# A helical binder on a nitroreductase-family protein: how each part of the interface responded to mutation

## The starting design and how it sits

The target is a nitroreductase family protein from Epulopiscium sp. 'N.t. morphotype B', and the sequence used may be one domain of it. Enzymes of this family typically use a flavin cofactor.

Target sequence: MEAIAAITERRSVRRFANNEVSRDLIREIVDVARFYPSWKNSQSARFYIVDDKDKKAKIATEATLGLGHNEKIISGCPALLVLTIKKGLSGTGANGEYVTSKNESWEVFDSGIAAQTFCLAAVDKGIGTVILGVFKEEVVAQICDIPDDEQVSALIALGYPEDDAKKSGVRKDVNEILFFI

The binder is a 64-residue minibinder.

Starting design: MTTDKIEAATKLVKELIAQGKTQEEMVAALKEKYGDSKYNQFYKDLVEELLSEAKGEGVYLFQR

A model of the two together, with the target as the first chain:
């Protein structure tokens, strides 16, 4: 798939077919997604795939804050990516001090690049995704045994789309968001 | 806003939906209990999301 096609065709997919997503296909997606750029090539993002139904159900009921739409998305997806970032790498200098104006928040910036790179690689393989940002980080980390030196940045539900391609959401005109100085 | 407060607010809105409260009443209840005006839009969004959920509708405000 051409890069522009992947960028413009990607949709937030919230309903998935019952088909499993093979671990080999997920491995192929991450083999592409690992090329996301990171601060000093620190490669600080980690990709934890939850395809176990019991663990997905536990995340869906315990970590979603009572938000039923997110609960249904997580319980209904064949695989859930727990995207993490290692602490203390993104945005740091030689002595581990934060050296950008964003301080530690560059970690979230790098994880956003990793997240979208994963989603683009997934659509190229016919896999739909949606990014979830409202969850109990500590509960997810406990259920998935995430190391203490990592933070859960996002949850990404993934699977074959249940339906045909959805319409793109409304986009602002280029002139509303592009400014020459 | 902390996840503990978001969870507590979600439980409150679900209780108020069960009591038949209006959207305006539920937003007012959140403002009264939690008070912080910088979250007023979040309270509106939370009520709208949970009403959509209760009606089986597809208003999605907390996913990308």
């Amino acid at each position: 798939m051409e890069a522009i096609a992947a960028i413009t065709e990607r949709r937030s997919v919230r309903r998935f077919a019952n088909n499993e997503v093979s671990r080999d296909l997920i491995r192929e997606i991450v083999d592409v997604a690992r090329f996301y750029p990171s601060w000093k090539n620190s490669q600080s993002a980690r990709f934890y795939i939850v395809d176990d139904k019991d663990k997905k159900a536990k995340i869906a009921t315990e970590a979603t804050l009572g938000l039923g739409h997110n609960e249904k998305i997580i319980s209904g997806c064949p695989a859930l990516l727990v995207l993490t970032i290692k602490k203390g790498l993104s945005g740091t200098g030689a002595n581990g001090e934060y050296v950008t104006s964003k301080n530690e928040s560059w970690e979230v910036f790098d994880s956003g690049i990793a997240a979208q790179t994963f989603c683009l690689a997934a659509v190229d393989k016919g896999i739909g995704t949606v990014i979830l940002g409202v969850f109990k980080e500590e509960v997810v980390a406990q259920i998935c045994d995430i190391p203490d030196d990592e933070q859960v940045s996002a949850l990404i539900a993934l699977g074959y789309p249940e339906d045909d391609a959805k319409k793109s959401g409304v986009r602002k005109d280029v002139n509303e968001i592009l400014f020459f100085i | 806003m902390t996840t503990d407060k978001i969870e507590a607010a979600t439980k409150l809105v679900k209780e108020l939906i069960a009591q038949g409260k209006t959207q305006e009443e539920m937003v007012a209840a959140l403002k009264e209990k939690y008070g912080d005006s910088k979250y007023n839009q979040f309270y509106k969004d939370l009520v709208e999301e949970l009403l959509s959920e209760a009606k089986g509708e597809g208003v999605y405000l907390f996913q990308r």

Nothing here was tested at the bench: the structures are computed, and each effect was called from how favorably a structure prediction model judged the interface.

In the starting model, the binder used three elements. Helix 1 lay over the target's Leu65–Gly66 loop, with binder Thr3, Ile6 and Glu7 against Leu65 and Thr10 against Gly66. Glu7 also formed a salt bridge with target Lys136, and the Lys14 side chain hydrogen-bonded to the backbone of Gly66. Helix 3 approached the start of a target helix, where Glu49 and Glu53 met Gly68 and His69. The C-terminal tail, from Glu57 to Arg64, ran past His69, Arg14 and Val134 to the strand residues Val130 to Leu132.

## The C-terminal tail and the start of helix 1

The first step was Q63T, near the end of the tail. Gln63 had hydrogen-bonded to target Asn70 and packed against Asn70, Ile73 and Leu132. The mutation outperformed the starting design in silico, so Q63T was carried forward in the current lead. Thr63 instead hydrogen-bonded to Arg14 and packed against Val130 and Leu132. A likely reason is that the small side chain, part polar and part apolar, suits a spot between an arginine and hydrophobic strand residues.

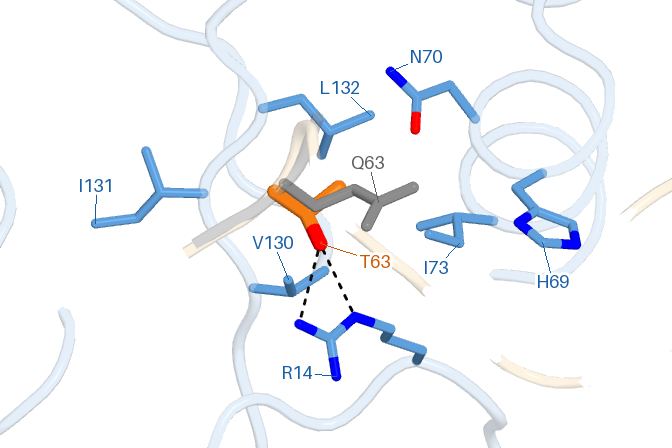
Q63T, with the old side chain in gray, the new one in orange and target residues including Arg14, Asn70 and Leu132 in blue. The close-ups each come from a single predicted structure, whose polar contacts are dashed; the text follows the consensus of the predictions, so the two can differ.

The next step was I6P, in helix 1. Ile6 had packed against target Leu65 and Val134. Against the current lead, this mutation is expected to reduce affinity, and it was dropped. The model no longer placed residue 6 reliably, so no new contacts can be read. Proline fits poorly inside a helix, which probably disturbed the segment that carries Ile6 and its neighbors.

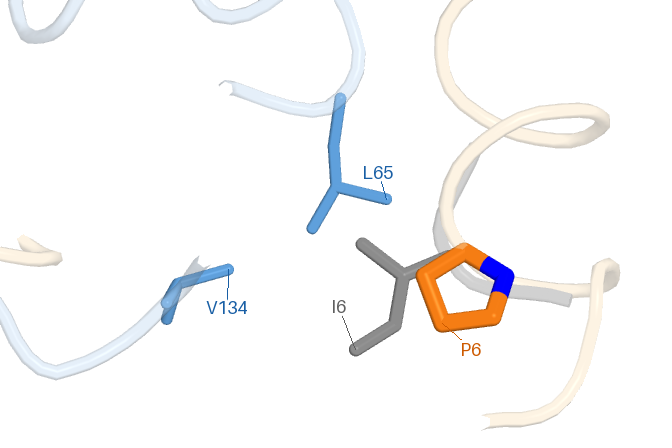
I6P in helix 1, with target residues Leu65 and Val134.

I6T/E7S/V59Y/F62Y then changed both helix 1 and the tail. Ile6 had packed on Leu65 and Val134, Glu7 had packed on Leu65 and paired with Lys136, the backbone of Val59 had hydrogen-bonded to His69, and Phe62 had packed on Val134. The combination underperformed the current lead by a wide margin in silico and was not kept. None of the four new residues had a trustworthy position. Losing apolar surface at residue 6 and negative charge at residue 7 may both have hurt, but the step cannot divide the blame among the four mutations.

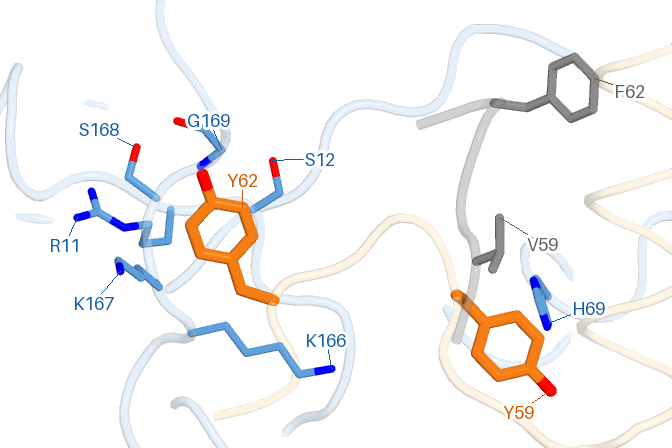
V59Y and F62Y laid onto the earlier design's pose, near target residues including Ser12, His69 and Lys166.

## Helix 3 and the outer face of helix 1

E53D shortened an acidic side chain on helix 3. Glu53 had hydrogen-bonded to the backbone of Gly68 and packed on Gly68 and His69. Predicted affinity was essentially unchanged, and the current lead stayed as it was. Asp53 kept the packing and formed a salt bridge with Lys72 in place of the hydrogen bond to Gly68. Nearby, Ser52 took over a hydrogen bond to His69 that Glu49 had made. These exchanges probably offset one another.

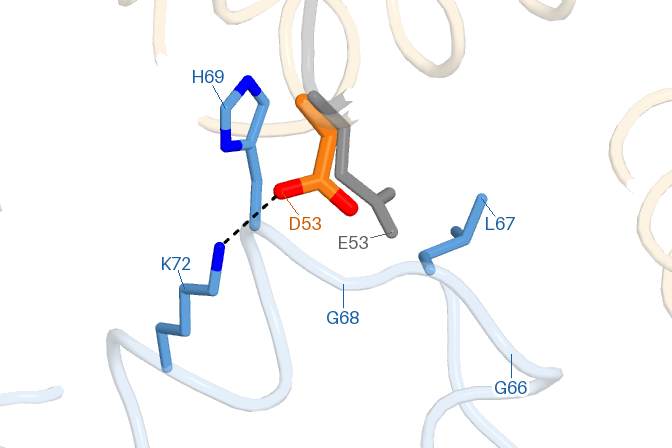
E53D on helix 3, with target residues Gly68, His69 and Lys72.

T3S trimmed a residue near the start of helix 1, where Thr3 had packed on Leu65. This mutation was also close to neutral in the predictions, and it was not adopted. Ser3 made only marginal contact with Leu65, Phe135 and Lys136, while Thr10 gained a hydrogen bond to the backbone of Leu65. The methyl group lost from residue 3 seems to have mattered little.

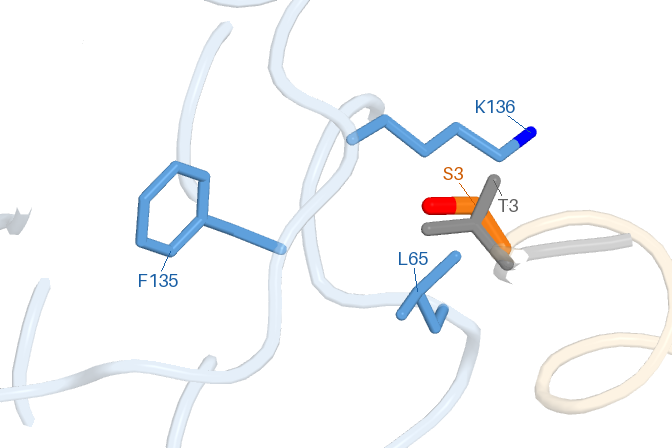
T3S near the start of helix 1, with target residues Leu65, Phe135 and Lys136.

E7D kept the negative charge of residue 7 but shortened its side chain. Glu7 had packed on Leu65 and formed the salt bridge with Lys136. The mutation is expected to reduce affinity relative to the current lead, which again stood. Asp7 was not placed with confidence, so its contacts are unknown. The likeliest explanation is reach: charge alone may not be enough if the side chain is too short to span Leu65 and Lys136.

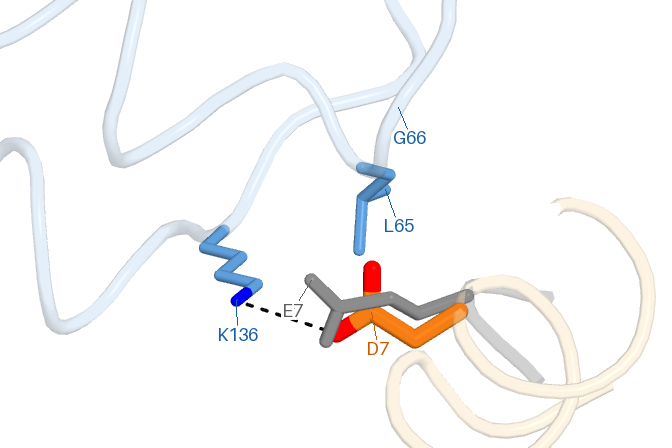
E7D on helix 1, with target residues Leu65, Gly66 and Lys136.

## The aromatic tail and its neighbors

F62Y added a single hydroxyl group to the tail residue that had packed on Val134. Taken alone, it underperformed the current lead in silico and was discarded. Tyr62 still packed on Val134, so the listed contacts do not account for the drop. One possible cause is the cost of placing a polar group in a largely apolar spot.

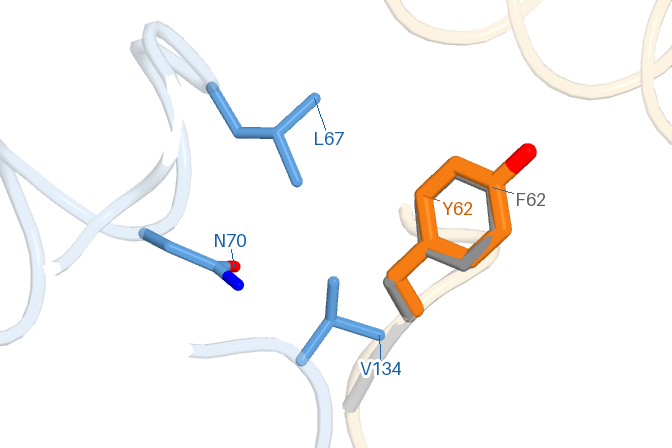
F62Y in the tail, with target residues Leu67, Asn70 and Val134.

E7W/K14L/Y60E/T63N changed helix 1 and the tail together. Glu7 had packed on Leu65 and bridged to Lys136; the Lys14 side chain had hydrogen-bonded to the backbone of Gly66; Tyr60 had packed on Arg14, His69 and Ile73; and Thr63 had hydrogen-bonded to Arg14 while packing on Val130 and Leu132. The predicted loss was large, and none of the four was retained. No new side chain was positioned reliably. The set removed charge, polarity and an aromatic ring at once, so the individual effects cannot be separated.

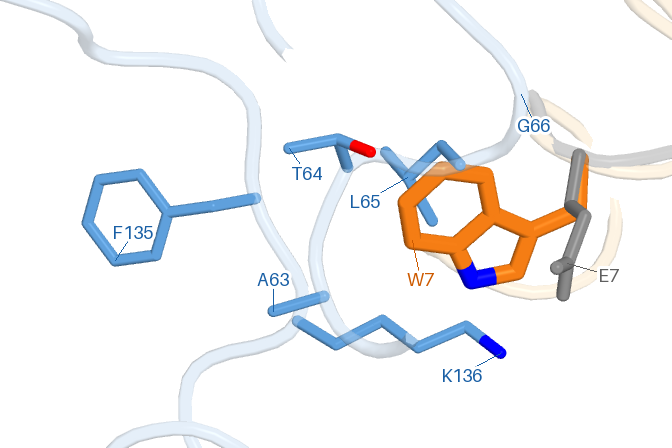
E7W laid onto the earlier design's pose, near target residues Leu65, Phe135 and Lys136.

R64F replaced the binder's last residue. Arg64 had contributed only through its backbone, with hydrogen bonds to Ser12 and to the backbone of Ile131. The mutation is expected to enhance affinity greatly, and it joined Q63T in the current lead. Phe64 kept those backbone bonds, added one to Arg14, and packed its ring on Ile131. Phe62 also came to pack on Leu67, and its backbone hydrogen-bonded to Asn70. The probable gain is hydrophobic: an aromatic ring covers Ile131 where a charged side chain had made no listed contact.

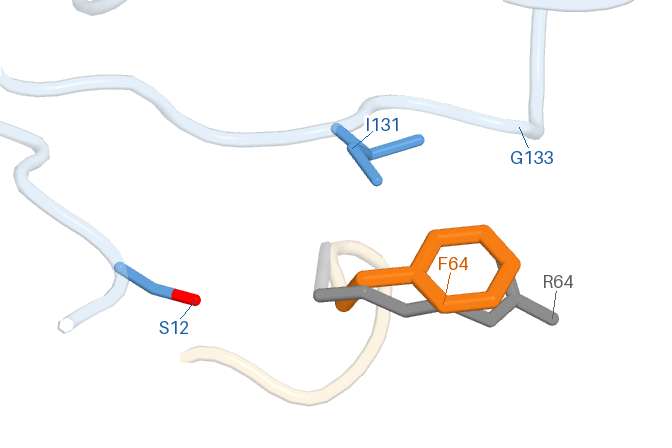
R64F at the end of the tail, with target residues Ser12, Ile131 and Gly133.

Y60T removed the ring that had packed on Arg14, His69 and Ile73. It underperformed the current lead in silico and went no further. Thr60 gained a hydrogen bond to Arg14 and still touched Arg14 and His69, but contact with Ile73 disappeared. The new polar contact apparently did not repay the loss of aromatic surface.

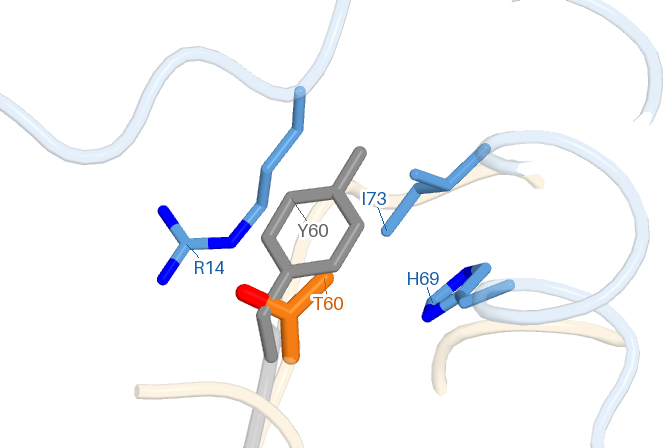
Y60T in the tail, with target residues Arg14, His69 and Ile73.

## Across the interface and into the binder's own framework

K14N/E53A/E57K/F64V spanned all three elements. The Lys14 side chain had hydrogen-bonded to the backbone of Gly66; Glu53 had hydrogen-bonded to the backbone of Gly68 and packed on Gly68 and His69; the backbone of Glu57 had hydrogen-bonded to His69; and Phe64 had packed on Ile131 while making its backbone bonds. The combination is expected to reduce affinity, so the current lead was unchanged. Most of these contacts survived in some form, including the packing of Val64 on Ile131, although Phe62 lost its contact with Leu67. Less aromatic surface at residue 64 could have contributed, but the contacts do not settle which mutation mattered.

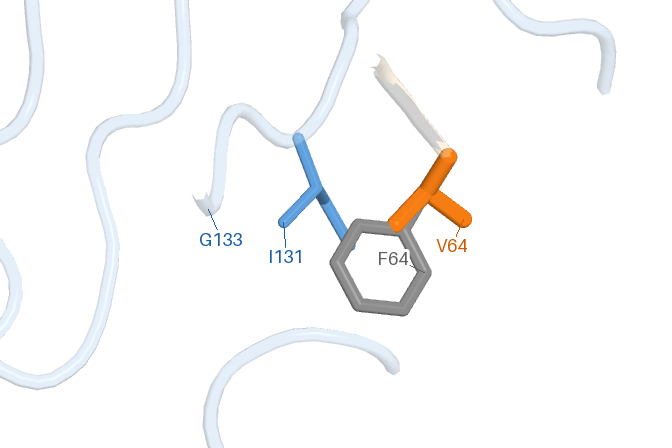
F64V at the end of the tail, with target residues Ile131 and Gly133.

K5R exchanged one positively charged residue for another on helix 1, at a position with no steady target contact. The predictions barely moved, and Lys5 stayed. Arg5 made no steady contact either, which fits a conservative change away from the interface.

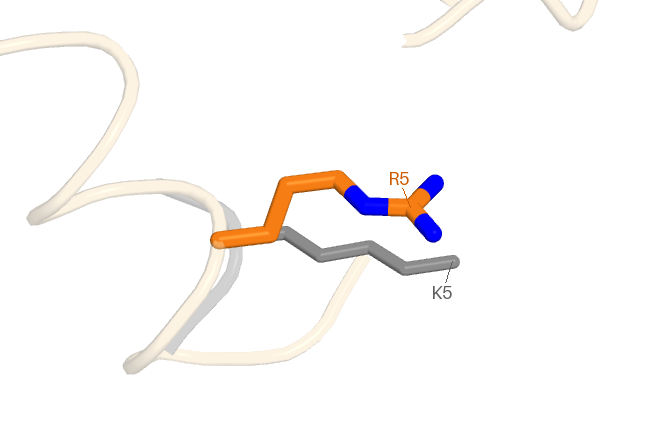
K5R on helix 1, with no target residue close enough to be drawn.

M26I lay on helix 2, where Met26 likewise had no steady contact with the target. On its own it was predicted to be neutral and was not adopted. Ile26 stayed clear of the target too. Phe62 lost its contact with Leu67 and its backbone hydrogen bond to Asn70, while the backbone of Thr63 gained one to Arg14. How a distant mutation relates to these shifts is unclear.

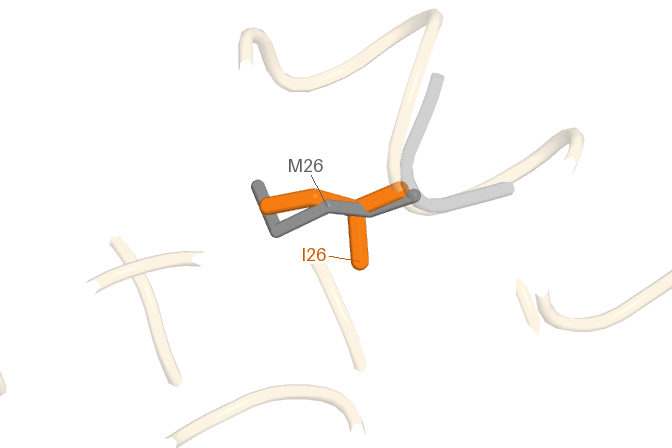
M26I on helix 2, with no target residue close enough to be drawn.

T2S/T10V/M26I/E49D combined two positions without steady target contacts, 2 and 26, with two at the interface. Thr10 had packed on Gly66, and Glu49 had packed on and hydrogen-bonded to His69. Together they outperformed the current lead in silico, and all four were carried forward. Val10 packed on both Gly66 and Leu67, and Leu50 also reached Leu67. Asp49 had only marginal contact with Leu67 and His69, while Ser52 now hydrogen-bonded to His69. Extra apolar contact with Leu67 is a plausible source of the gain, but no step isolated T10V, and some other contacts were lost.

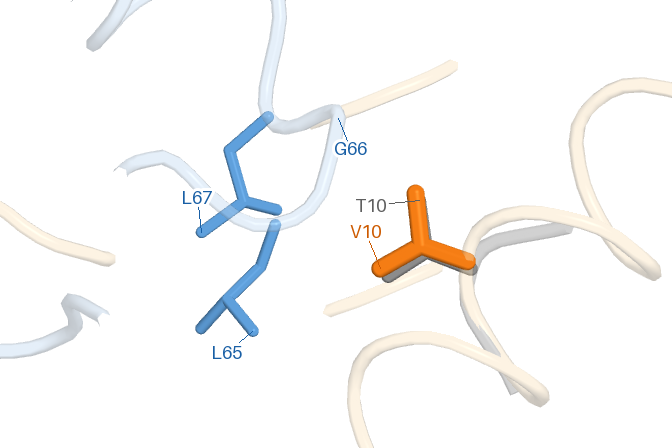
T10V on helix 1, with target residues Leu65, Gly66 and Leu67.

## Larger side chains at the core and the edge

F62W enlarged the tail ring that now packed on Leu67 and Val134 and whose backbone hydrogen-bonded to Asn70. This mutation is expected to reduce affinity, and Phe62 remained. Trp62 still packed on both residues, but its backbone bonded to that of Gly133 instead of to Asn70, and Lys14 no longer packed on Gly66. The larger ring may fit this spot less well than phenylalanine.

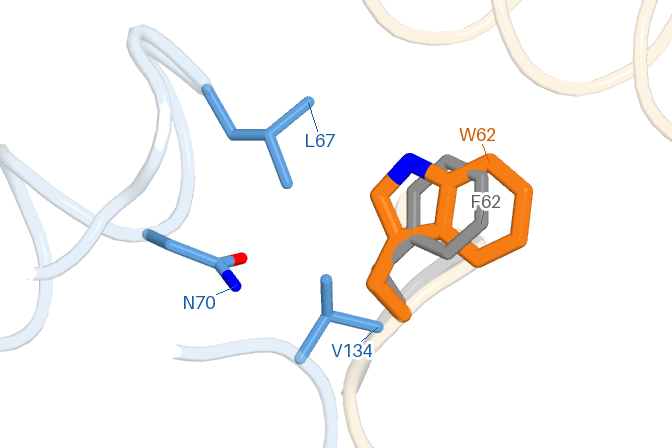
F62W in the tail, with target residues Leu67, Asn70 and Val134.

V10Y placed a large aromatic residue on helix 1, where Val10 had packed on Gly66 and Leu67. It fell far behind the current lead in silico and was rejected. Tyr10 packed on Leu65 and Leu67 but lost Gly66. Some contacts appeared elsewhere, including Thr3 on Lys136, without rescuing the prediction. Tyrosine is probably too bulky for close packing here.

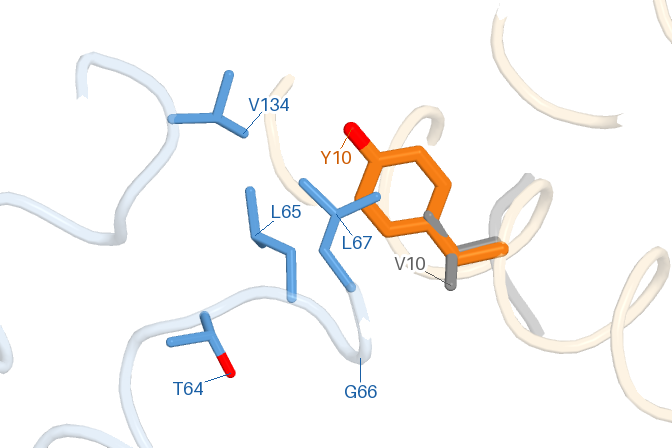
V10Y on helix 1, with target residues Leu65, Gly66 and Leu67.

E53Y replaced the helix 3 acid, which in the current lead packed on Gly68 and His69, paired with Lys72 and hydrogen-bonded to His69 through its backbone. The prediction was about level, so Glu53 was kept. Tyr53 retained the packing and the backbone bond, and packed on Lys72 in place of the salt bridge. The two kinds of contact with Lys72 may be worth roughly the same.

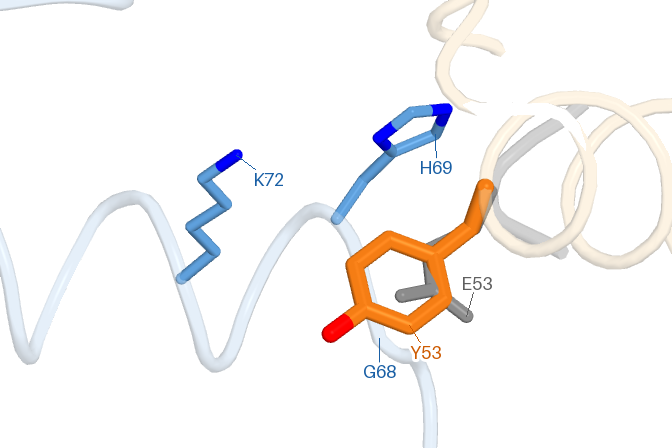
E53Y on helix 3, with target residues Gly68, His69 and Lys72.

## The final complex and what this target wants

The best design overall was therefore the one carrying Q63T, R64F and T2S/T10V/M26I/E49D. Its predicted interface is confident, and it outperformed the starting design by a wide margin in silico.

Final design: MSTDKIEAAVKLVKELIAQGKTQEEIVAALKEKYGDSKYNQFYKDLVEDLLSEAKGEGVYLFTF

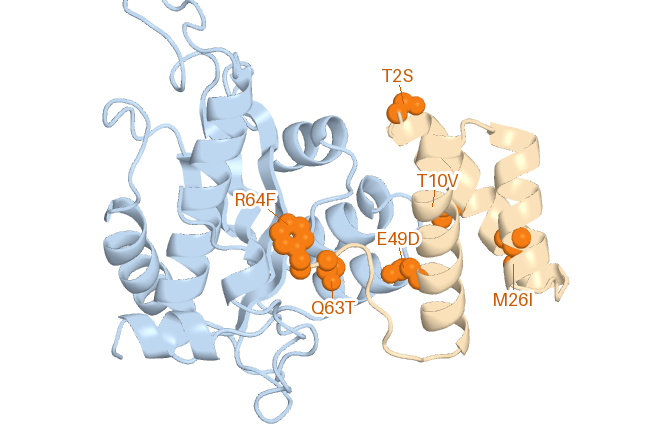
The whole final complex, with the target in pale blue, the binder in pale orange and the side chains that differ from the start as orange spheres.

The predictions favor a binder whose tail covers the target's apolar strand and loop residues. At position 64, phenylalanine against Ile131 was strongly preferred to arginine; valine was seen only in a losing combination, so its own effect is unknown. Position 62 favors phenylalanine against Leu67 and Val134, since both tyrosine and tryptophan did worse alone. Position 60 favors tyrosine, which reaches Arg14, His69 and Ile73, over threonine. Position 63 favors threonine over glutamine, beside Arg14 and Leu132.

On helix 1, position 7 favors glutamate, long enough to pack on Leu65 and pair with Lys136. Position 10 appears to want something compact near Gly66 and Leu67: tyrosine did far worse than valine, although valine's advantage over threonine was never isolated. Proline at position 6 is best avoided. Lys14 holds the backbone of Gly66, but its replacements were tried only in combinations.

Helix 3 looks more forgiving. At position 53, glutamate, aspartate and tyrosine scored about alike, each meeting Gly68 and His69. Glu57 and Val59 contact His69 through their backbones, so the path of the tail probably matters there as well as side-chain choice. Position 3 tolerated serine, and positions 5 and 26, away from the target, tolerated conservative changes.

Overall, the predictions favor apolar and aromatic surface over Leu67, Ile131 and Val134, a well-reaching acid for Lys136, and compact packing beside Gly66. They advise against added bulk at position 10, altered rings at position 62 and a shortened acid at position 7.